Biochemist: How can a small helical protein hold a surface that mixes exposed hydrophobic side chains on strands with loops rich in arginine? That is the problem set by this target, a DUF4926 domain-containing protein from Micrococcales.

The target sequence is: MAAIIGVMPEHRWSPPIHPDPPEDQPLGIDAPPAPDRVSGYPAVWVQVEFTRSGPQTCPGFVEQADGDVVYVQLVHMGFVHHVWVPMDRLKKRSLRPQGRR

The starting minibinder, 93 residues long, is: SLVELIVRDARNLVAYLRWHFAEAGKREISRRYREFKRAVRRARSKREMRRLLRAFFDLLLDRIDREPVEEERRPFLKEVARLREDFIERAIQ

Here is the predicted structure of the unmutated complex.
């Protein structure tokens, strides 16, 4: 059985998220040395600079943290990105209550 | 083309969901994606493309509800799927 992905401490392993990734990419900061998972996947607005479109505010979710540096999964132009950002770039986001949708 | 943009962006979401799903879920959403791809390539109007998109994403959201994933991950996966659908829908508009 393959190892549990995404929980291996010193080896960052990520699956392919998009077979056709966009050129416009988020600019994050370096991964911190001792991140822990954040349970609940808190929903956030993420302020982040993109290589082509410049500063953007994107909907996202927190996955990990180490002090005031957080690993977020965000959506921009329909694409999912994972980046490390300072916590001060986040604002709490409320999810819409939805039935099946 | 619009059709190929829809197909590509839906494929990107399916690849992402497959990362999270068990083998049965992977097989189901891959099969549904191939059916969707075939149907959208035959579509004759933007209205038909939107209908097909909605039906496909309904199936994905339903599968996410049934997938044996951590309960806290489920709303997150649904949100990602909804945001991808919104993006593709805007491209059809």
């Amino acid at each position: 059985m393959a190892a549990i992905i995404g929980v291996m401490p010193e080896h960052r392993w990520s699956p392919p998220i998009h077979p056709d990734p966009p050129e416009d990419q988020p600019l994050g900061i370096d991964a911190p040395p001792a991140p822990d998972r954040v349970s609940g996947y808190p929903a956030v607005w993420v302020q982040v600079e993109f290589t082509r479109s410049g500063p953007q505010t994107c909907p996202g979710f927190v996955e990990q943290a180490d002090g005031d540096v957080v690993y977020v999964q965000l959506v921009h132009m329909g694409f999912v990105h994972h980046v490390w950002v300072p916590m001060d770039r986040l604002k709490k986001r409320s999810l819409r209550p939805q039935g099946r949708r | 083309s619009l059709v190929e943009l829809i197909v590509r962006d839906a494929r990107n979401l399916v690849a992402y969901l497959r990362w999270h799903f068990a083998e049965a879920g992977k097989r189901e959403i891959s099969r549904r994606y191939r059916e969707f791809k075939r149907a959208v390539r035959r579509a004759r109007s933007k209205r038909e493309m939107r209908r097909l998109l909605r039906a496909f994403f309904d199936l994905l959201l339903d599968r996410i509800d049934r997938e044996p994933v951590e309960e806290e991950r489920r709303p997150f996966l649904k949100e990602v799927a909804r945001l991808r659908e919104d993006f593709i829908e805007r491209a059809i508009q």

Structural biologist: It has to cover nonpolar surface while leaving the nearby charges paired or solvated. All the structures and outcomes here are computed predictions, not measurements.

Biochemist: Take the start as the current lead. What does the first round, R11T+F57P, do?

Structural biologist: Computed binding goes far down. In helix 1, Arg11 lies against the target's Pro19 and pairs with its Asp20, while Phe57 in helix 3 only grazes the target's Arg101. The variant cannot be placed reliably on the target. Threonine gives up a charge and proline probably disrupts the helix, but their effects can't be separated.

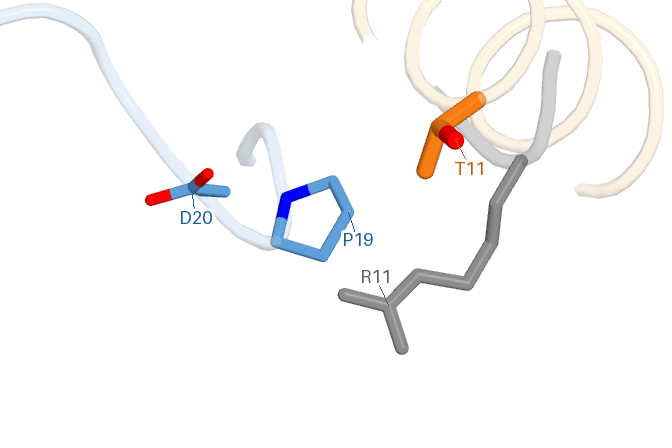
R11T beside target Pro19 and Asp20, with the old side chain gray, the new one orange and target residues blue. Each close-up shows one of several predicted models, with close polar atoms joined by dashes; a bond that most other predictions lack is treated as absent in the text.

Biochemist: What about E70D+R84V?

Structural biologist: This is expected to be a stronger binder, and it becomes the current lead. Shortening loop residue Glu70 removes its salt bridge to target Arg37. In helix 4, Arg84 hydrogen-bonds to the backbone of target Gly78, whereas valine just brushes that glycine and target Val75. The benefit may be indirect, since binder Val80 now meets target Phe61 and binder Arg82 meets target Arg96.

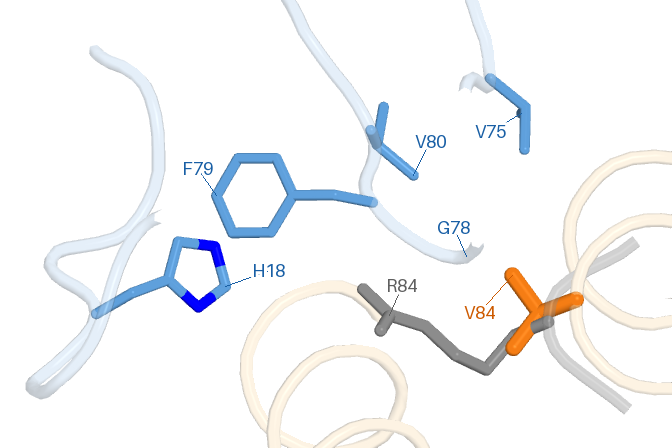
R84V near target Val75, Gly78 and Phe79.

Biochemist: And D58E?

Structural biologist: It is expected to hurt, so Asp58 stays. Either acid at this helix 3 position forms a salt bridge with target Arg101. The longer glutamate also rests against that arginine, and a close approach of like charges between it and binder Arg54 disappears. Those contacts don't explain the decline.

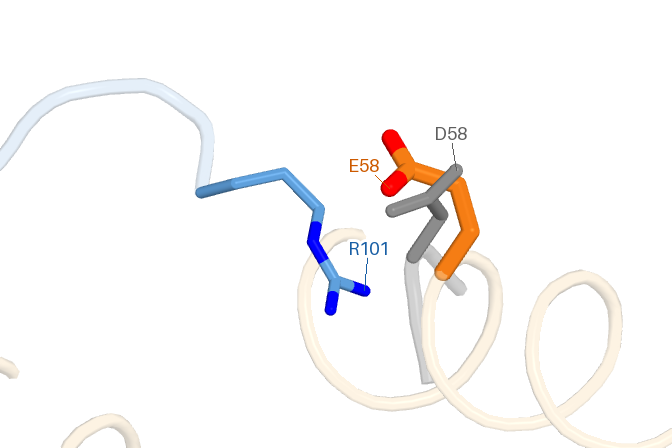
D58E beside target Arg101.

Biochemist: How does E79S+R82I fare?

Structural biologist: It is predicted to be very harmful, leaving no dependable bound arrangement. Both positions are in helix 4. Glu79 touches the target's Phe61 and Leu95 and pairs with its Arg93, while Arg82 lies along target Arg96. Glutamate seems suited to this boundary, offering methylenes to the nonpolar residues and a charge to the arginine, although either change could be responsible.

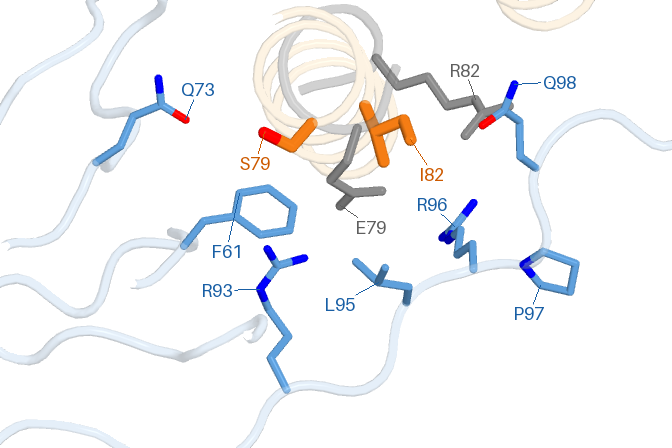
E79S+R82I with target Phe61, Arg93, Leu95 and Arg96.

Biochemist: What happens with E72Y+R82T?

Structural biologist: That variant is expected to be a much weaker binder. In helix 4, Glu72 hydrogen-bonds to the backbone of target Gly40 and touches target Tyr41. Tyrosine contacts both but lacks the hydrogen bond. Thr82 only skims the target's Arg96 and Gly99, so lost reach at that position may matter too.

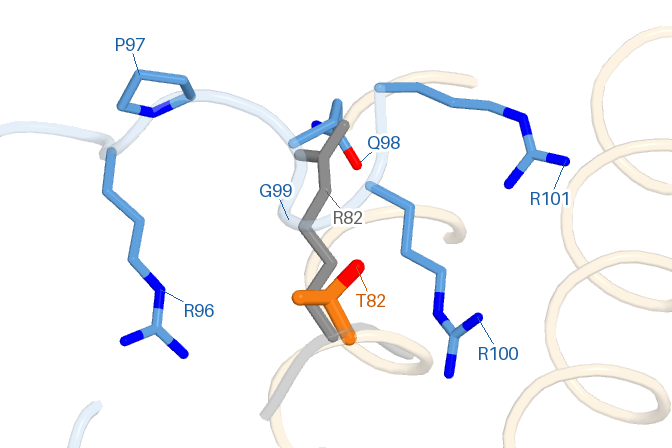
R82T beside the target segment from Arg96 to Arg101.

Biochemist: And the round with W19L+K78L?

Structural biologist: Computed binding drops sharply. Trp19 in helix 1 spreads over the target's Trp13, Ser14 and Pro16, while leucine scarcely reaches the proline. In helix 4, Leu78 loses lysine's faint contact with target Gln98, and binder Arg82 also leaves target Arg96. Losing the broad indole surface is a plausible cause, though it isn't isolated.

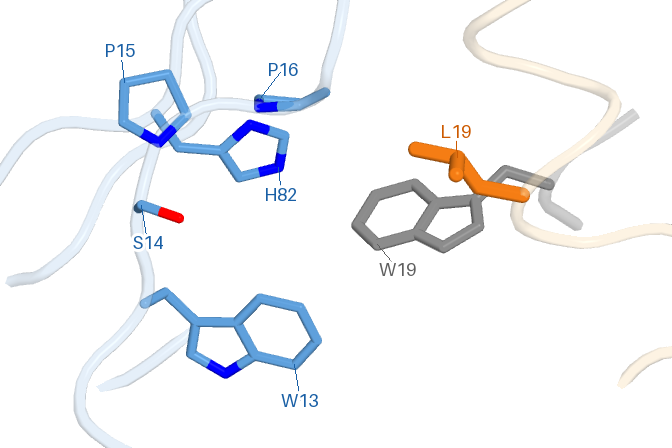
W19L near target Trp13, Ser14 and Pro16.

Biochemist: What does Y16T do?

Structural biologist: It is expected to hurt badly. Tyr16 reaches from helix 1 to the target's Pro16, Gln73 and Val80, hydrogen-bonding to the glutamine. With threonine, no trustworthy complex emerges. Both have a hydroxyl, which suggests that the ring matters for covering surface and delivering that group far enough.

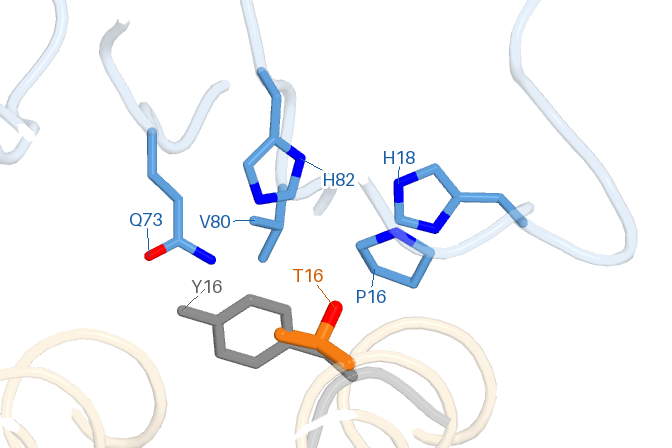
Y16T among target Pro16, Gln73 and Val80.

Biochemist: What about F76V?

Structural biologist: Computed binding goes up greatly, making this the current lead. In helix 4, Phe76 contacts the target's Tyr41, Phe61 and Gln73; valine keeps just the aromatic partners. Binder Arg73 gains a salt bridge to target Glu63, although binder Val80 loses touch with target Phe61. The smaller side chain probably lets the helix settle more favorably against the strands.

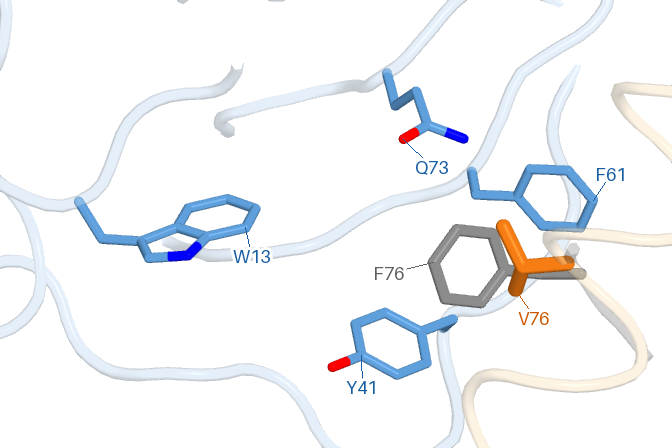
F76V with target Tyr41, Phe61 and Gln73.

Biochemist: How does E79I+F87V compare?

Structural biologist: The pair is predicted to be severely harmful, and the binder's placement becomes uncertain. Isoleucine might suit the target's Phe61 and Leu95, but it cannot replace Glu79's salt bridge to target Arg93. Farther along helix 4, valine removes the ring that rests on the target's Met77 and Gly78. Either loss could contribute.

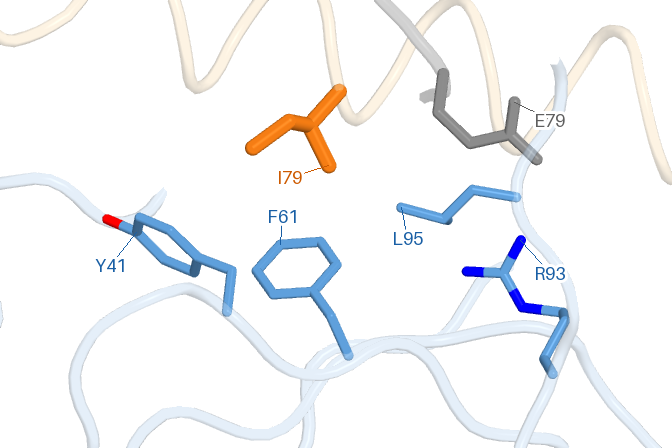
E79I near target Phe61, Arg93 and Leu95.

Biochemist: And N12F+F87L?

Structural biologist: A much weaker binder is expected. Asn12 in helix 1 sits against the target's His18 and Phe79. Phenylalanine keeps those neighbors and adds target Asp20, perhaps unfavorably bringing a nonpolar ring beside a charge. Leu87 retains contact with target Met77 but no longer reaches target Gly78.

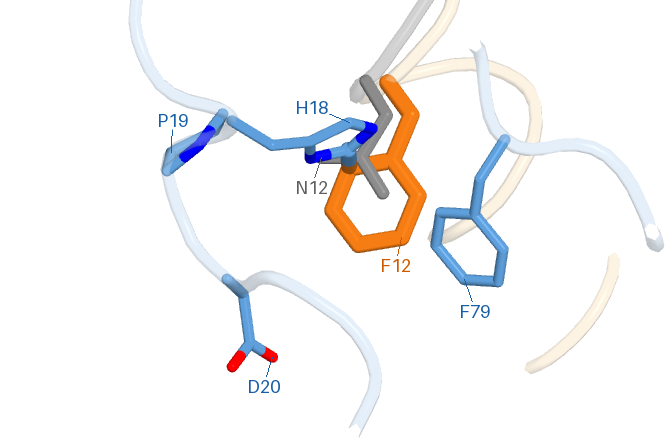
N12F beside target His18, Asp20 and Phe79.

Biochemist: What comes of L83I?

Structural biologist: It is predicted to be harmless, with no clear gain, so Leu83 stays. Both isomers extend from helix 4 onto the target's Pro59 and Val75, suggesting that this nonpolar patch tolerates either branching pattern. Binder Arg54 comes near target Arg100 without an evident net cost.

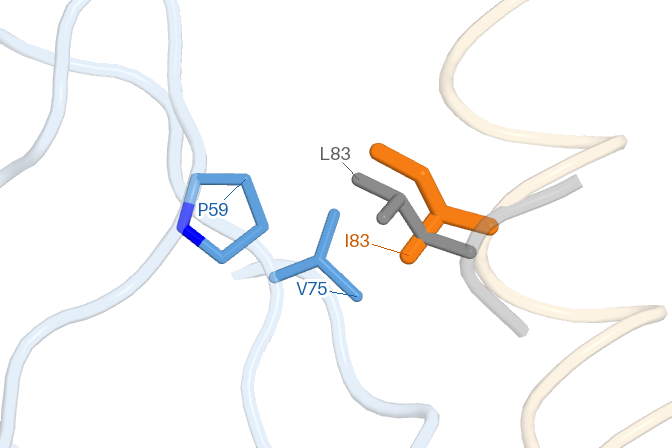
L83I against target Pro59 and Val75.

Biochemist: What about V84H+F87R?

Structural biologist: These changes are expected to help, and both enter the current lead. His84 adds a hydrogen bond to the backbone of target Gly78, which valine's side chain cannot make. Arg87 still lies against target Met77, presumably using its aliphatic stem. Binder Asn12 and Arg82 gain hydrogen bonds to the target backbone at Gly78 and Arg100, respectively, while binder Arg11 leaves target Pro19. Better pairing of loop backbone may explain the gain, but neither change can take sole credit.

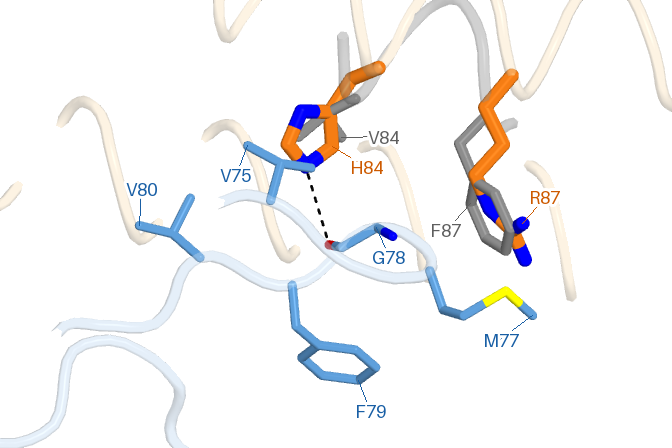
V84H+F87R around target Met77 and Gly78.

Biochemist: How does N12T+R82Q do?

Structural biologist: Computed binding falls steeply. Thr12 preserves asparagine's contacts. Gln82 stays beside target Arg96, with a backbone hydrogen bond, but loses arginine's bonds to the backbone of target Arg100 and Arg101. Binder Asp58 also stops resting against target Arg101, and binder Glu79 loses a salt bridge to target Arg96. That points toward position 82, without proving it.

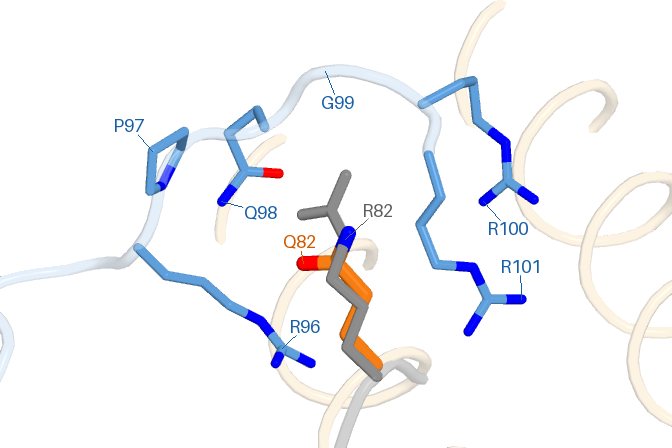
R82Q with target Arg96, Arg100 and Arg101.

Biochemist: And V76F+H84E?

Structural biologist: Together they are expected to hurt greatly. Phe76 again reaches target Gln73, while Glu84 touches target Gly78 without histidine's hydrogen bond. Binder Asn12 and Glu72 lose their bonds to the target backbone, and binder Tyr16 leaves target Ile17. This fits the earlier preference for valine at 76, though glutamate may add its own penalty.

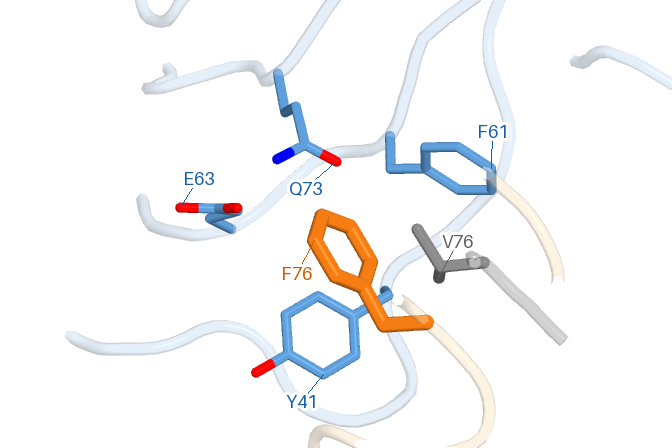
V76F among target Tyr41, Phe61, Glu63 and Gln73.

Biochemist: What does E79K+R87A do?

Structural biologist: It is predicted to be highly harmful, with no convincing placement on the target. In the current lead, Glu79 pairs with the target's Arg93 and Arg96, so lysine would probably be repelled. Alanine also removes most of the side chain that meets target Met77.

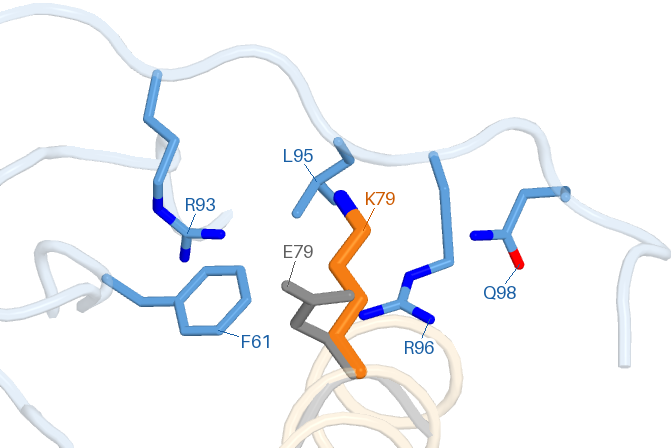
E79K, with the variant laid onto the earlier design's pose, near target Phe61, Arg93 and Arg96.

Biochemist: What about E72T?

Structural biologist: Computed binding is essentially unchanged, and the current lead keeps Glu72. Threonine retains contact with target Tyr41 but gives up the salt bridge to target Arg37 and the hydrogen bond to target Gly40. Those polar contacts appear dispensable here, so the missing hydrogen bond alone is a doubtful explanation for the E72Y+R82T result.

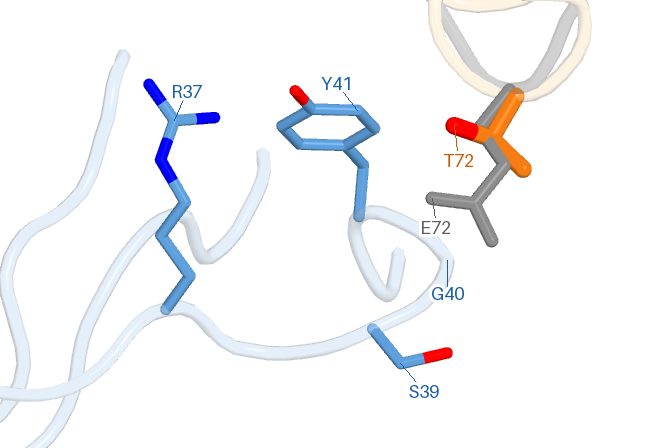
E72T beside target Arg37, Gly40 and Tyr41.

Biochemist: Which design comes out best overall?

Structural biologist: The one carrying E70D+F76V+R84H+F87R relative to the start. It is expected to be a much stronger binder, and its interface is predicted with confidence.

Its sequence is: SLVELIVRDARNLVAYLRWHFAEAGKREISRRYREFKRAVRRARSKREMRRLLRAFFDLLLDRIDREPVDEERRPVLKEVARLHEDRIERAIQ

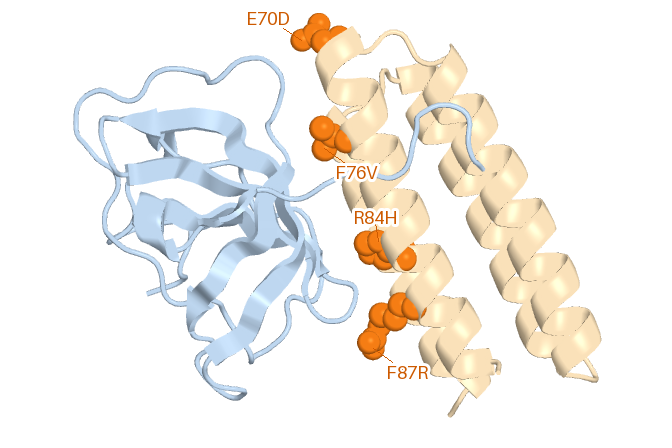
The whole final complex, with the target pale blue, the binder pale orange and side chains that differ from the start as orange spheres.

Biochemist: So what does this target want from a binder?

Structural biologist: The predictions favor a helix 4 that lays modest hydrophobic side chains across the site: valine at 76 against the target's Tyr41 and Phe61, and leucine or isoleucine at 83 against its Pro59 and Val75. From helix 1, they favor Tyr16 reaching target Gln73 and, less certainly, a broad ring at 19.

Around that core, they favor Glu79 for the target's Arg93 and Arg96, a long Arg82 for the backbone of the target's tail, and a hydrogen-bonding His84 for its Gly78, though all three preferences rest on paired changes. Binder position 58 does better with aspartate than glutamate beside target Arg101, while 72 tolerates threonine. The predictions argue against phenylalanine at 76 and threonine at 16 and, more tentatively, against removing the acid at 79, shortening 82 or putting proline into helix 3.